Interviewer: The target is an SCP2 domain-containing protein, possibly just one domain of it, and the binder is a nanobody, numbered sequentially along its chain.

The target sequence: MLEILLTMQQRLDASPHLLRLGKLFCETVLIEVEDRSFYLQFRDGHLVSITPGPSAKTPWRFALRTDKAALAAFWEPVPKPGFHDIFGLVKIGRGRIDGDILALVKNLRFFKEFMALGRPAAGGEKPA

The starting nanobody: EVQLVESGGGLVQAGGSLRLSCVASGIKKYITLMAWYRQPPGNERDWVATIFGDGTYFADSVKGRFTVSRDNAKNTLYLQMNSLEPEDTATYYCWDLGKDIWGQGTLVTVSS

Co-folded model of the target and the binder:
């Protein structure tokens, strides 16, 4: 889990379009996967810190809570329907968002694309 | 297959009102994860409003002037825009968060 998050951090830093999309995003996000949790601190679209939890003293703006199987399915190179989109997990009851929903919806496109960075590289998108 | 079609845009004077519609074909009748964005001329798309579950959320620049409603029987999301200002001039898009699809947009021009 932590290794994937570190990979996502590196991919974010290498994505100028995504950094621009998240340039105003300065929040701490809790990612909870069953009994494991991670605090992701963002500053100006950069993921500057990843801290394993649990920690009752660590503040967070909003949380994504999911299960290991659902997140693994979301991170497949070609996810099944319902698992292709992090908010799709919420719609099918496999993900839950808690906390400051306004902070999330202000940055929906950024957070959506950031979560997808956990997918293995599949050789890039082919031209249509 | 799901498609989103925006309509209701046009030319309106400052202080006026418009209601935009976003009709969703092939989507189930309950609209729970949809948003409105707008793209001012020469600028990037800006968030306007979101339905997220039973909650509705608005950008600070439109709060109090815009409202969002839905008609699940018609698979339609509405954006009611009141007290329009020239800076509201933009192409307005609807976005289905869960399916990650966009409409083609409808142009709103607010003149002084």
């Amino acid at each position: 889990m932590l290794e994937i998050l570190l990979t996502m951090q590196q991919r974010l830093d290498a994505s100028p379009h995504l950094l621009r999309l998240g340039k105003l995003f300065c929040e701490t996000v809790l990612i909870e996967v069953e009994d494991r949790s991670f605090y992701l601190q963002f500053r100006d679209g950069h993921l500057v810190s990843i801290t394993p939890g649990p920690s009752a003293k660590t503040p967070w703006r909003f949380a994504l809570r999911t299960d290991k199987a659902a997140l693994a399915a979301f991170w497949e190179p070609v996810p099944k329907p319902g698992f292709h989109d992090i908010f799709g997990l919420v719609k099918i009851g496999r993900g839950r968002i808690d906390g400051d929903i306004l902070a999330l919806v202000k940055n929906l496109r950024f957070f959506k694309e950031f979560m997808a960075l956990g997918r293995p590289a599949a050789g890039g998108e082919k031209p249509a | 297959e799901v498609q989103l079609v925006e309509s209701g845009g046009g030319l309106v004077q400052a202080g006026g009102s418009l209601r935009l519609s976003c009709v969703a074909s092939g989507i189930k009748k309950y609209i729970t994860l949809m948003a409105w964005y707008r793209q001012p001329p020469g600028n990037e798309r800006d968030w306007v409003a979101t339905i997220f579950g039973d909650g509705t959320y608005f950008a600070d620049s439109v709060k109090g002037r815009f409202t969002v409603s839905r008609d699940n029987a018609k698979n339609t999301l509405y954006l009611q825009m009141n007290s329009l200002e020239p800076e509201d001039t933009a192409t307005y898009y609807c976005w289905d968060l869960g399916k990650d699809i966009w409409g083609q947009g409808t142009l709103v021009t607010v003149s002084s």

How does it sit?

Designer: Mostly against helices. In the binder's CDR2, T50, F52 and Y57 cover a hydrophobic patch around target I101, L102 and V105, helped by framework W47. In CDR3, W95, L97 and D100 lie along target L108, R109 and K112, while framework Y37 and W102 also meet R109. These structures and all the outcomes are model predictions, with no assay behind them.

Interviewer: Is Y57→E an improvement or a regression on this parent sequence?

Designer: A large predicted regression. The tyrosine lies across target I101, L102 and V105, and with glutamate there is no reliable pose. A charged carboxylate is presumably a poor cover for three hydrocarbon side chains.

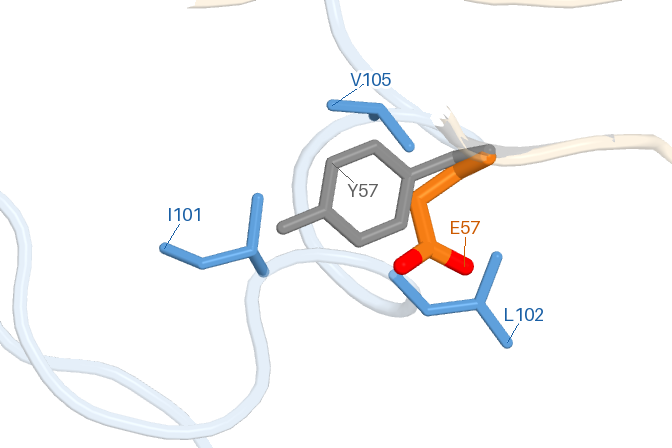
Y57→E overlaid on the parent pose by target I101, L102 and V105, with the old side chain gray, the new orange and target residues blue. Here and below, any dashes link polar atoms that lie close in one sampled model; a bond that most other predictions lack is treated as absent in the text.

Interviewer: Would you class Y57→D + G98→L as affinity-enhancing, affinity-reducing or neutral?

Designer: Strongly affinity-reducing, by prediction. Binder G98 only grazes target H84, D85 and G88, and the mutant finds no convincing placement. Aspartate probably shares glutamate's problem at 57, so the leucine can't be judged separately.

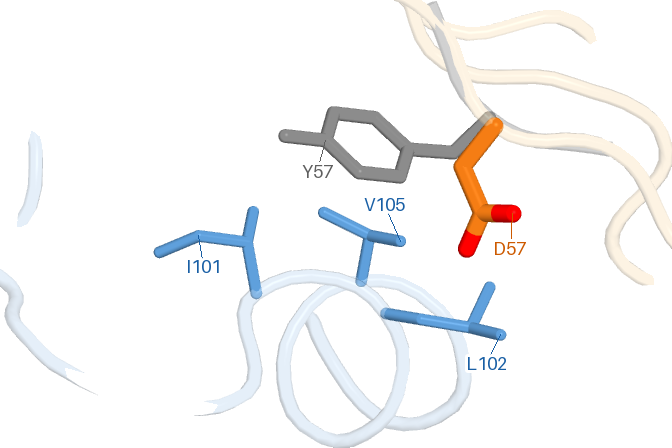
Y57→D overlaid on the parent pose by target I101, L102 and V105.

Interviewer: Does F52→K + D100→E retain, exceed or fall short of the parent's binding?

Designer: It is predicted to fall far short. Binder F52 nestles among target F87, I97, I101, L104 and V105, while binder D100 rests against target K112. The mutant's pose is uncertain. Burying lysine's charge looks costlier than lengthening an acid, though either could contribute.

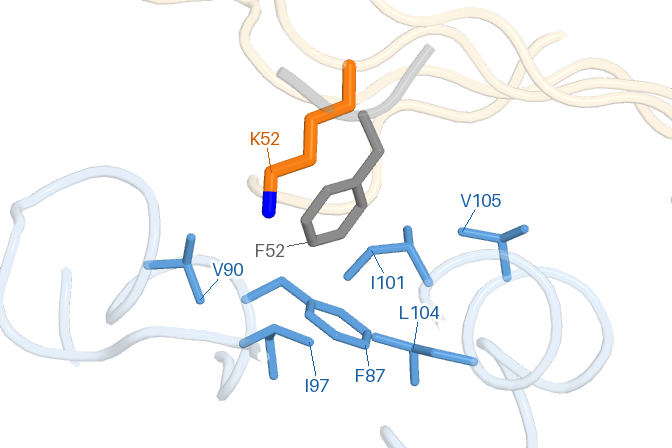
F52→K overlaid on the parent pose among target F87, V90, I97, I101, L104 and V105.

Interviewer: Does Y57→Q sacrifice binding strength?

Designer: Yes, a great deal in the model, with no dependable pose left. Glutamine is neutral, so charge alone can't explain this position. The broad ring over target I101, L102 and V105 seems to matter.

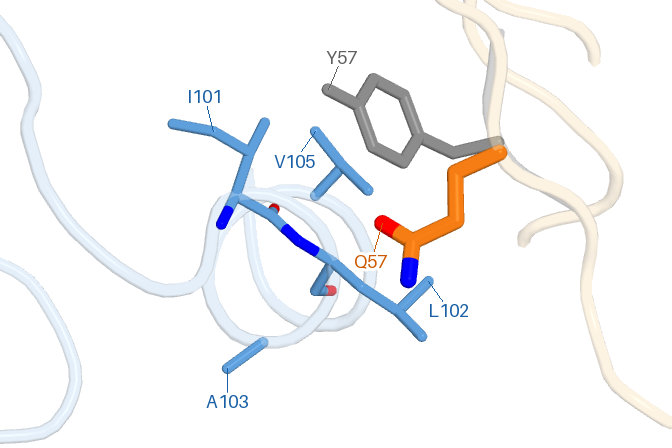
Y57→Q overlaid on the parent pose by target I101, L102, A103 and V105.

Interviewer: Is the interaction likely to be reinforced by F52→L + F58→V?

Designer: No, it is predicted to be badly undermined, and the docking becomes doubtful. Both mutations stay hydrophobic but shrink. Binder F58 only brushes target L102, so I suspect leucine underfills the space at 52, but the pair doesn't isolate that.

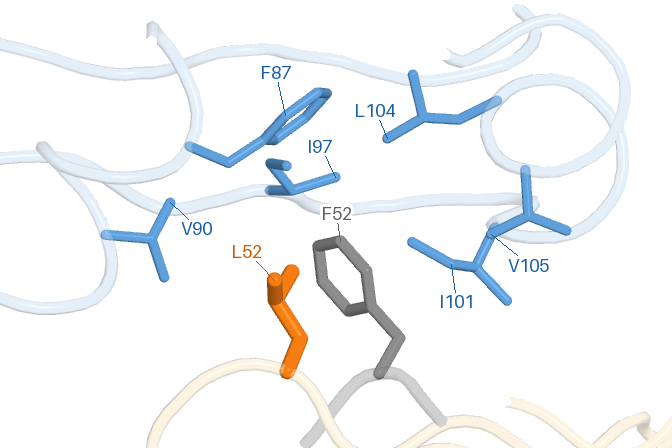
F52→L among target F87, V90, I97, I101, L104 and V105.

Interviewer: Would you keep Y57→R + L97→M or drop it?

Designer: Drop it; predicted binding suffers heavily and no clear pose emerges. Methionine is a mild substitute for the leucine touching target L108. Arginine, bringing charge to the patch that Y57 covers, is the likelier problem.

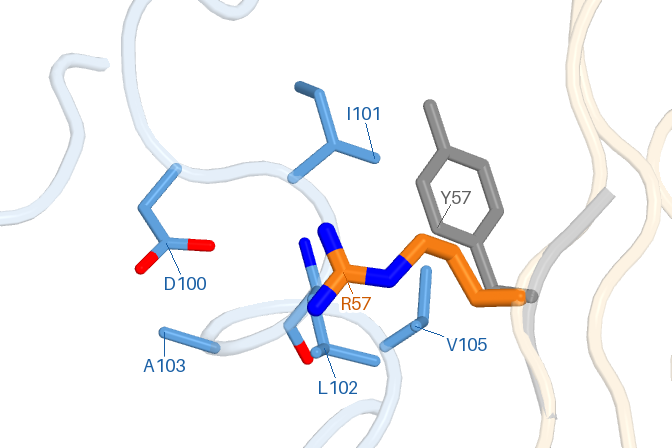
Y57→R overlaid on the parent pose by target D100, I101, L102, A103 and V105.

Interviewer: Is L33→R + L97→R a step forward or back?

Designer: A long step back in predicted binding, without a trustworthy pose. Binder L33 skims target F87 and K91, and binder L97 meets target L108. Two new positive charges may suit neither those hydrophobic residues nor the nearby lysine.

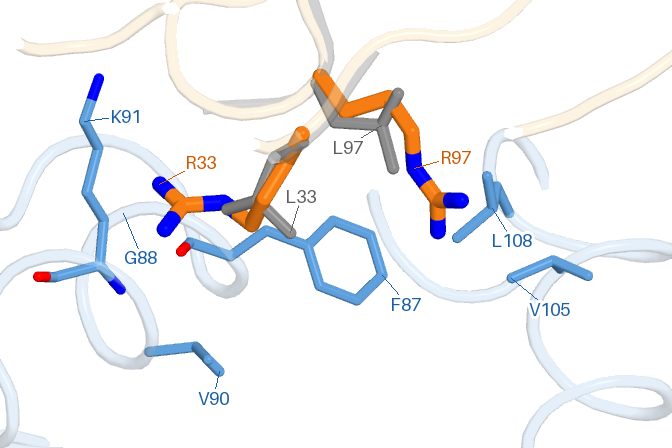
L33→R + L97→R overlaid on the parent pose near target F87, G88, V90, K91, V105 and L108.

Interviewer: How would you classify L33→N + G98→S for affinity?

Designer: As sharply affinity-reducing in the prediction, with the placement unresolved. Both original residues touch the target only lightly, around F87 and G88, so the contacts don't explain a loss this large.

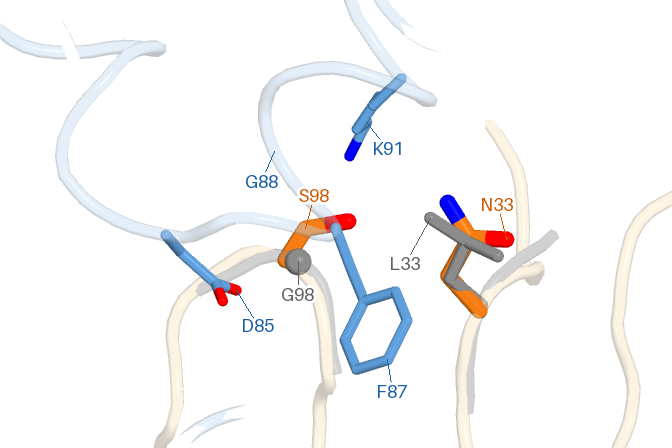
L33→N + G98→S overlaid on the parent pose near target D85, F87, G88 and K91.

Interviewer: Does Y57→T + F58→L match, beat or trail the parent sequence?

Designer: It trails far behind in modelled binding and has no settled pose. Threonine is probably too short to span target I101, L102 and V105, although the mutation at 58, beside target L102, may add to the loss.

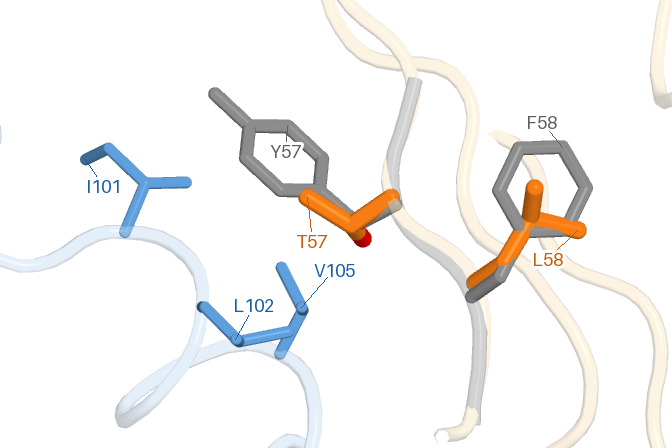
Y57→T + F58→L overlaid on the parent pose by target I101, L102 and V105.

Interviewer: Does D100→T cost binding strength?

Designer: Yes, the predicted cost is large, and the pose becomes unreliable. The binder's aspartate lies against target K112. No salt bridge is modelled, but its negative charge may still help there, or it may shape CDR3.

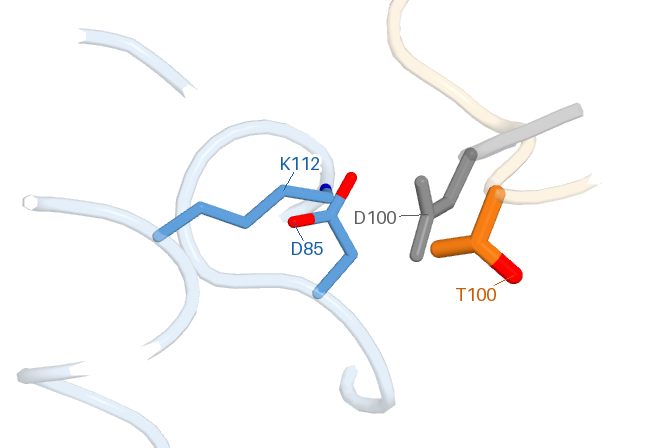
D100→T overlaid on the parent pose near target D85 and K112.

Interviewer: Is L33→W + Y57→H likely to strengthen the interaction?

Designer: No, it is expected to weaken greatly, with no credible docking. Histidine offers target I101, L102 and V105 a smaller, more polar ring, and tryptophan could crowd target F87 and K91. Either might be responsible.

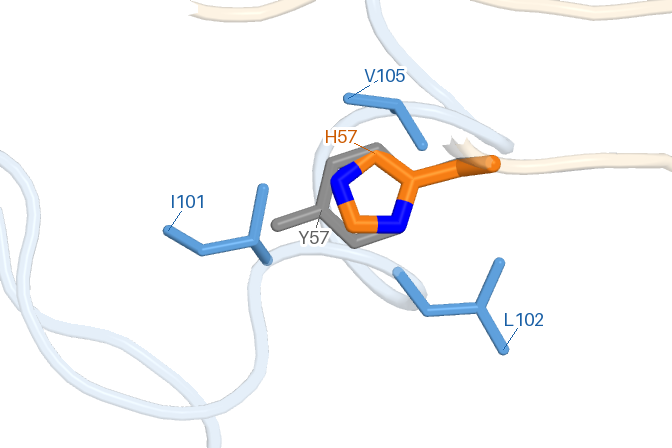
Y57→H overlaid on the parent pose by target I101, L102 and V105.

Interviewer: Keep or drop Y57→T + L97→R?

Designer: Drop it; computed binding falls steeply and the pose is undetermined. It plausibly spoils two hydrophobic contacts, around target V105 and L108. The starting design remains the parent sequence.

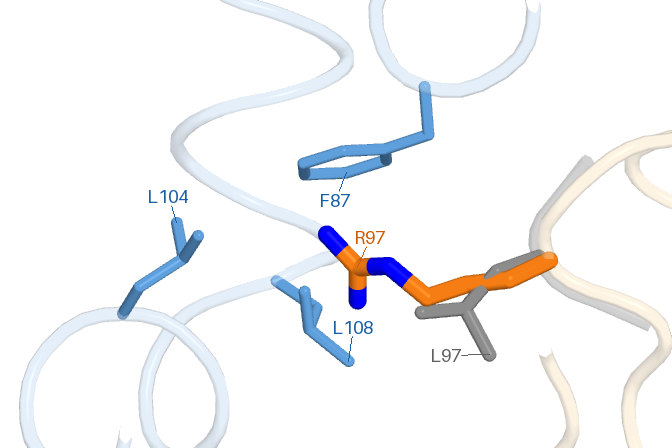
L97→R overlaid on the parent pose near target F87, L104 and L108.

Interviewer: Is K29→E + T32→Y an improvement or a regression?

Designer: A predicted improvement, and it becomes the parent sequence. Neither CDR1 residue had a steady contact before. Now E29 forms a salt bridge with target K91, and Y32 rests on target V90 and K91. Elsewhere, binder L97 reaches target K112 and the G98 backbone hydrogen-bonds to target H84, while binder F52 loses target L104 and V105. Opposite charge and a ring along the lysine's stem both seem well suited, but neither earns the credit alone.

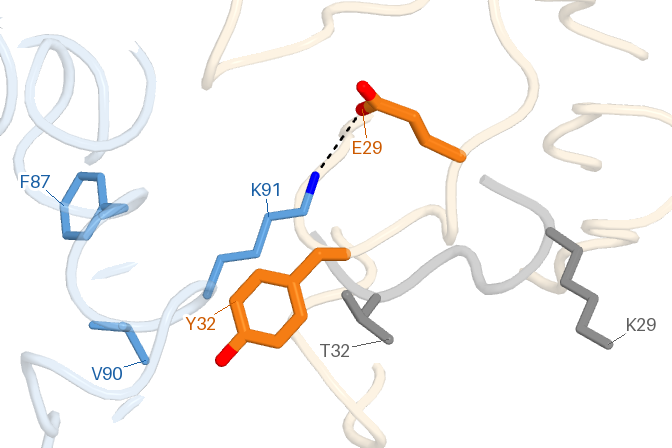
K29→E + T32→Y near target F87, V90 and K91.

Interviewer: Is Y30→I + F52→L affinity-enhancing, affinity-reducing or neutral?

Designer: Heavily affinity-reducing, the model says, with no firm pose. Binder Y30 scarcely reaches target K91, whereas F52 sits on target I97 and I101. Both mutants carrying F52→L fare badly, which points toward the ring, though each has a second mutation.

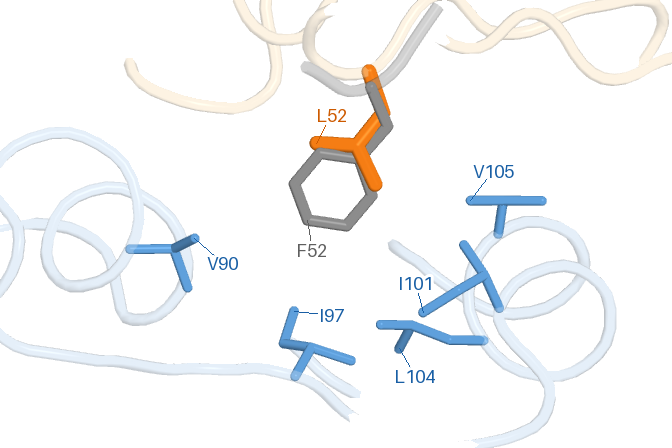
F52→L among target V90, I97, I101, L104 and V105.

Interviewer: Does Y32→L + Y57→E retain, exceed or fall short of the parent's binding?

Designer: It falls far short in the prediction and can't be placed reliably. It removes the ring on target V90 and K91 and the one on target I101, L102 and V105. Y57→E was very costly alone, so this says little about position 32.

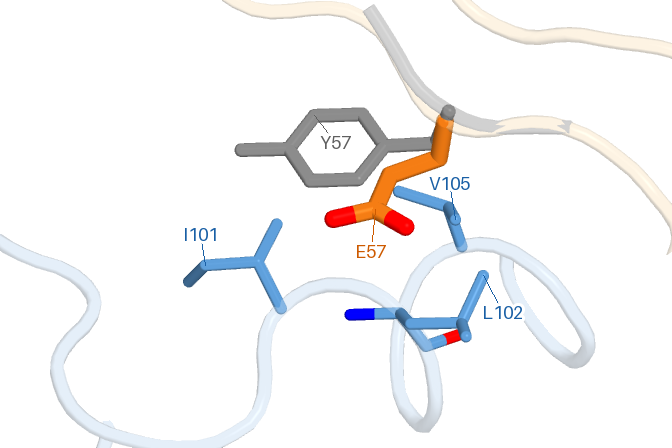
Y57→E overlaid on the parent pose by target I101, L102 and V105.

Interviewer: Does G98→I sacrifice binding strength?

Designer: No, predicted strength improves, and the mutation is carried forward. Isoleucine keeps the backbone hydrogen bond to target H84 and adds packing against target F87, G88 and K91, apparently filling space that glycine left empty. That seems to outweigh the drawbacks: binder K99 comes near the like charge of target K91, binder W95 loses target L108, and binder W102 loses target R109.

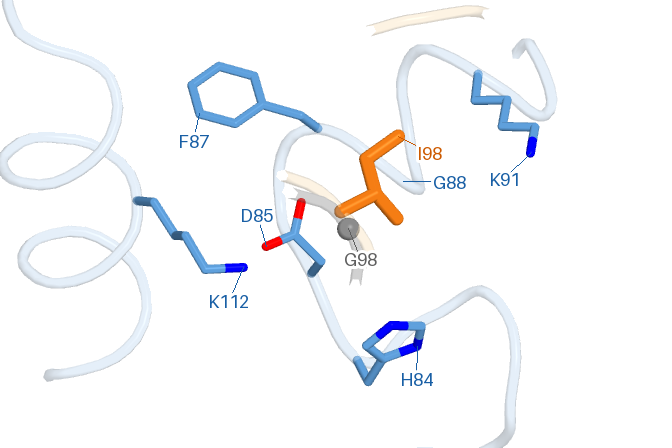
G98→I near target H84, D85, F87, G88, K91 and K112.

Interviewer: Is the interaction likely to be reinforced by T50→G?

Designer: No, it is predicted to be severely undermined, leaving the pose in doubt. The binder's threonine presses on target V105. Glycine probably leaves a cavity there and may loosen the binder's backbone.

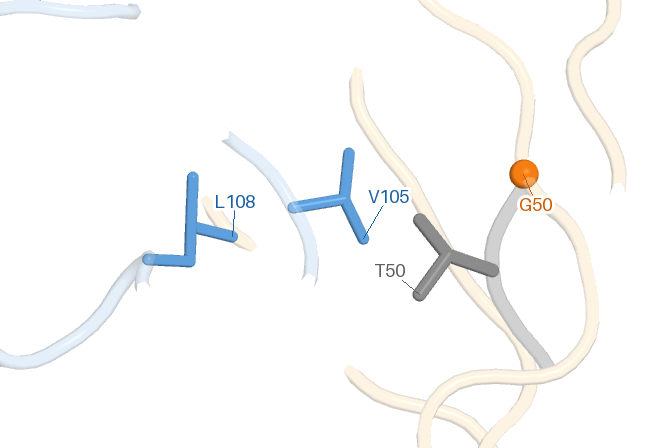
T50→G near target V105 and L108.

Interviewer: Would you keep Y30→G + L97→V or drop it?

Designer: Keep it; predicted binding improves greatly, making this the parent sequence. Position 30 gives up its faint touch on target K91. Valine keeps leucine's packing on target F87 and L108 and its backbone hydrogen bond to K112, but no longer packs against that lysine. Binder W95 regains target L108, and binder K99 is no longer close to target K91. Smaller side chains may let the loops settle better, though the two effects can't be separated.

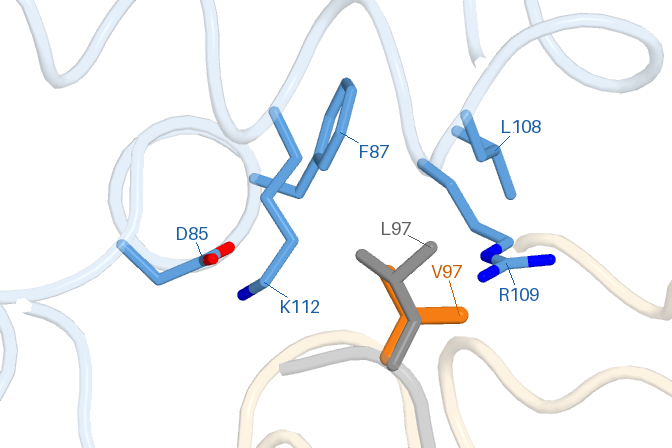
L97→V near target D85, F87, L108, R109 and K112.

Interviewer: Is E29→Q + Y57→Q an improvement or a regression?

Designer: A large predicted regression. Q29 loses the salt bridge to target K91 and makes no steady contact. Q57 still touches target V105 but lets go of I101 and L102. Both losses probably count, and the parent sequence stands.

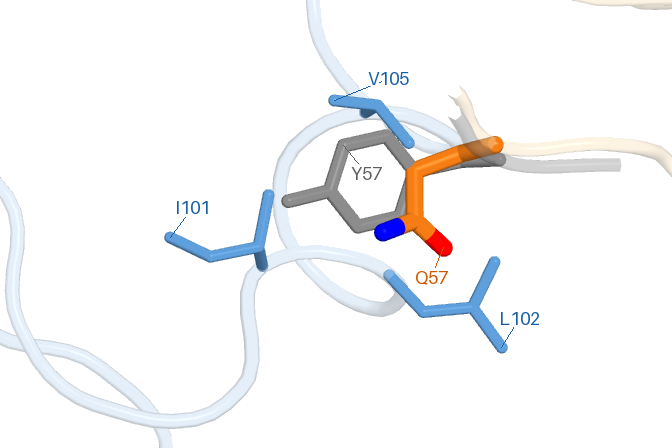
Y57→Q by target I101, L102 and V105.

Interviewer: Which design comes out best overall?

Designer: The one carrying K29→E + Y30→G + T32→Y + L97→V + G98→I. It is predicted to bind far better than the start, with a confidently modelled interface.

Its sequence: EVQLVESGGGLVQAGGSLRLSCVASGIKEGIYLMAWYRQPPGNERDWVATIFGDGTYFADSVKGRFTVSRDNAKNTLYLQMNSLEPEDTATYYCWDVIKDIWGQGTLVTVSS

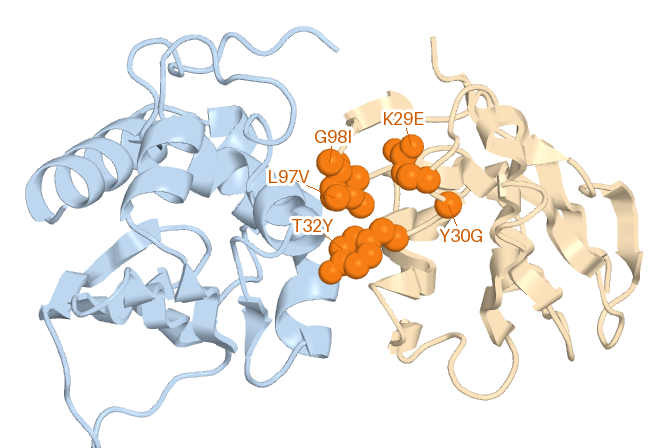
The whole final complex, with the target pale blue, the binder pale orange and side chains that differ from the start as orange spheres.

Interviewer: What does this target want from a binder?

Designer: The predictions favor broad hydrophobic cover for target I101, L102 and V105, supplied by binder W47, T50, F52 and Y57. Keep tyrosine at 57 and threonine at 50, and probably phenylalanine at 52, which ends up against target V90 and I101.

Around target F87, G88 and L108, they favor branched hydrophobic residues: binder L33, V97 and I98, the latter two with backbone hydrogen bonds to target K112 and H84 respectively. Target K91 appears to suit an acid at binder 29 together with a ring at 32, and glycine at 30 accompanies the large gain with V97. Binder Y37, W95 and W102 lie against target R109, though none was varied, and aspartate at binder 100 is preferred to threonine beside target K112.

The predictions argue against charged or smaller polar residues at binder 57, stripping the side chain from 50 and, less certainly, shrinking 52 or adding positive charge at 33, 52 or 97.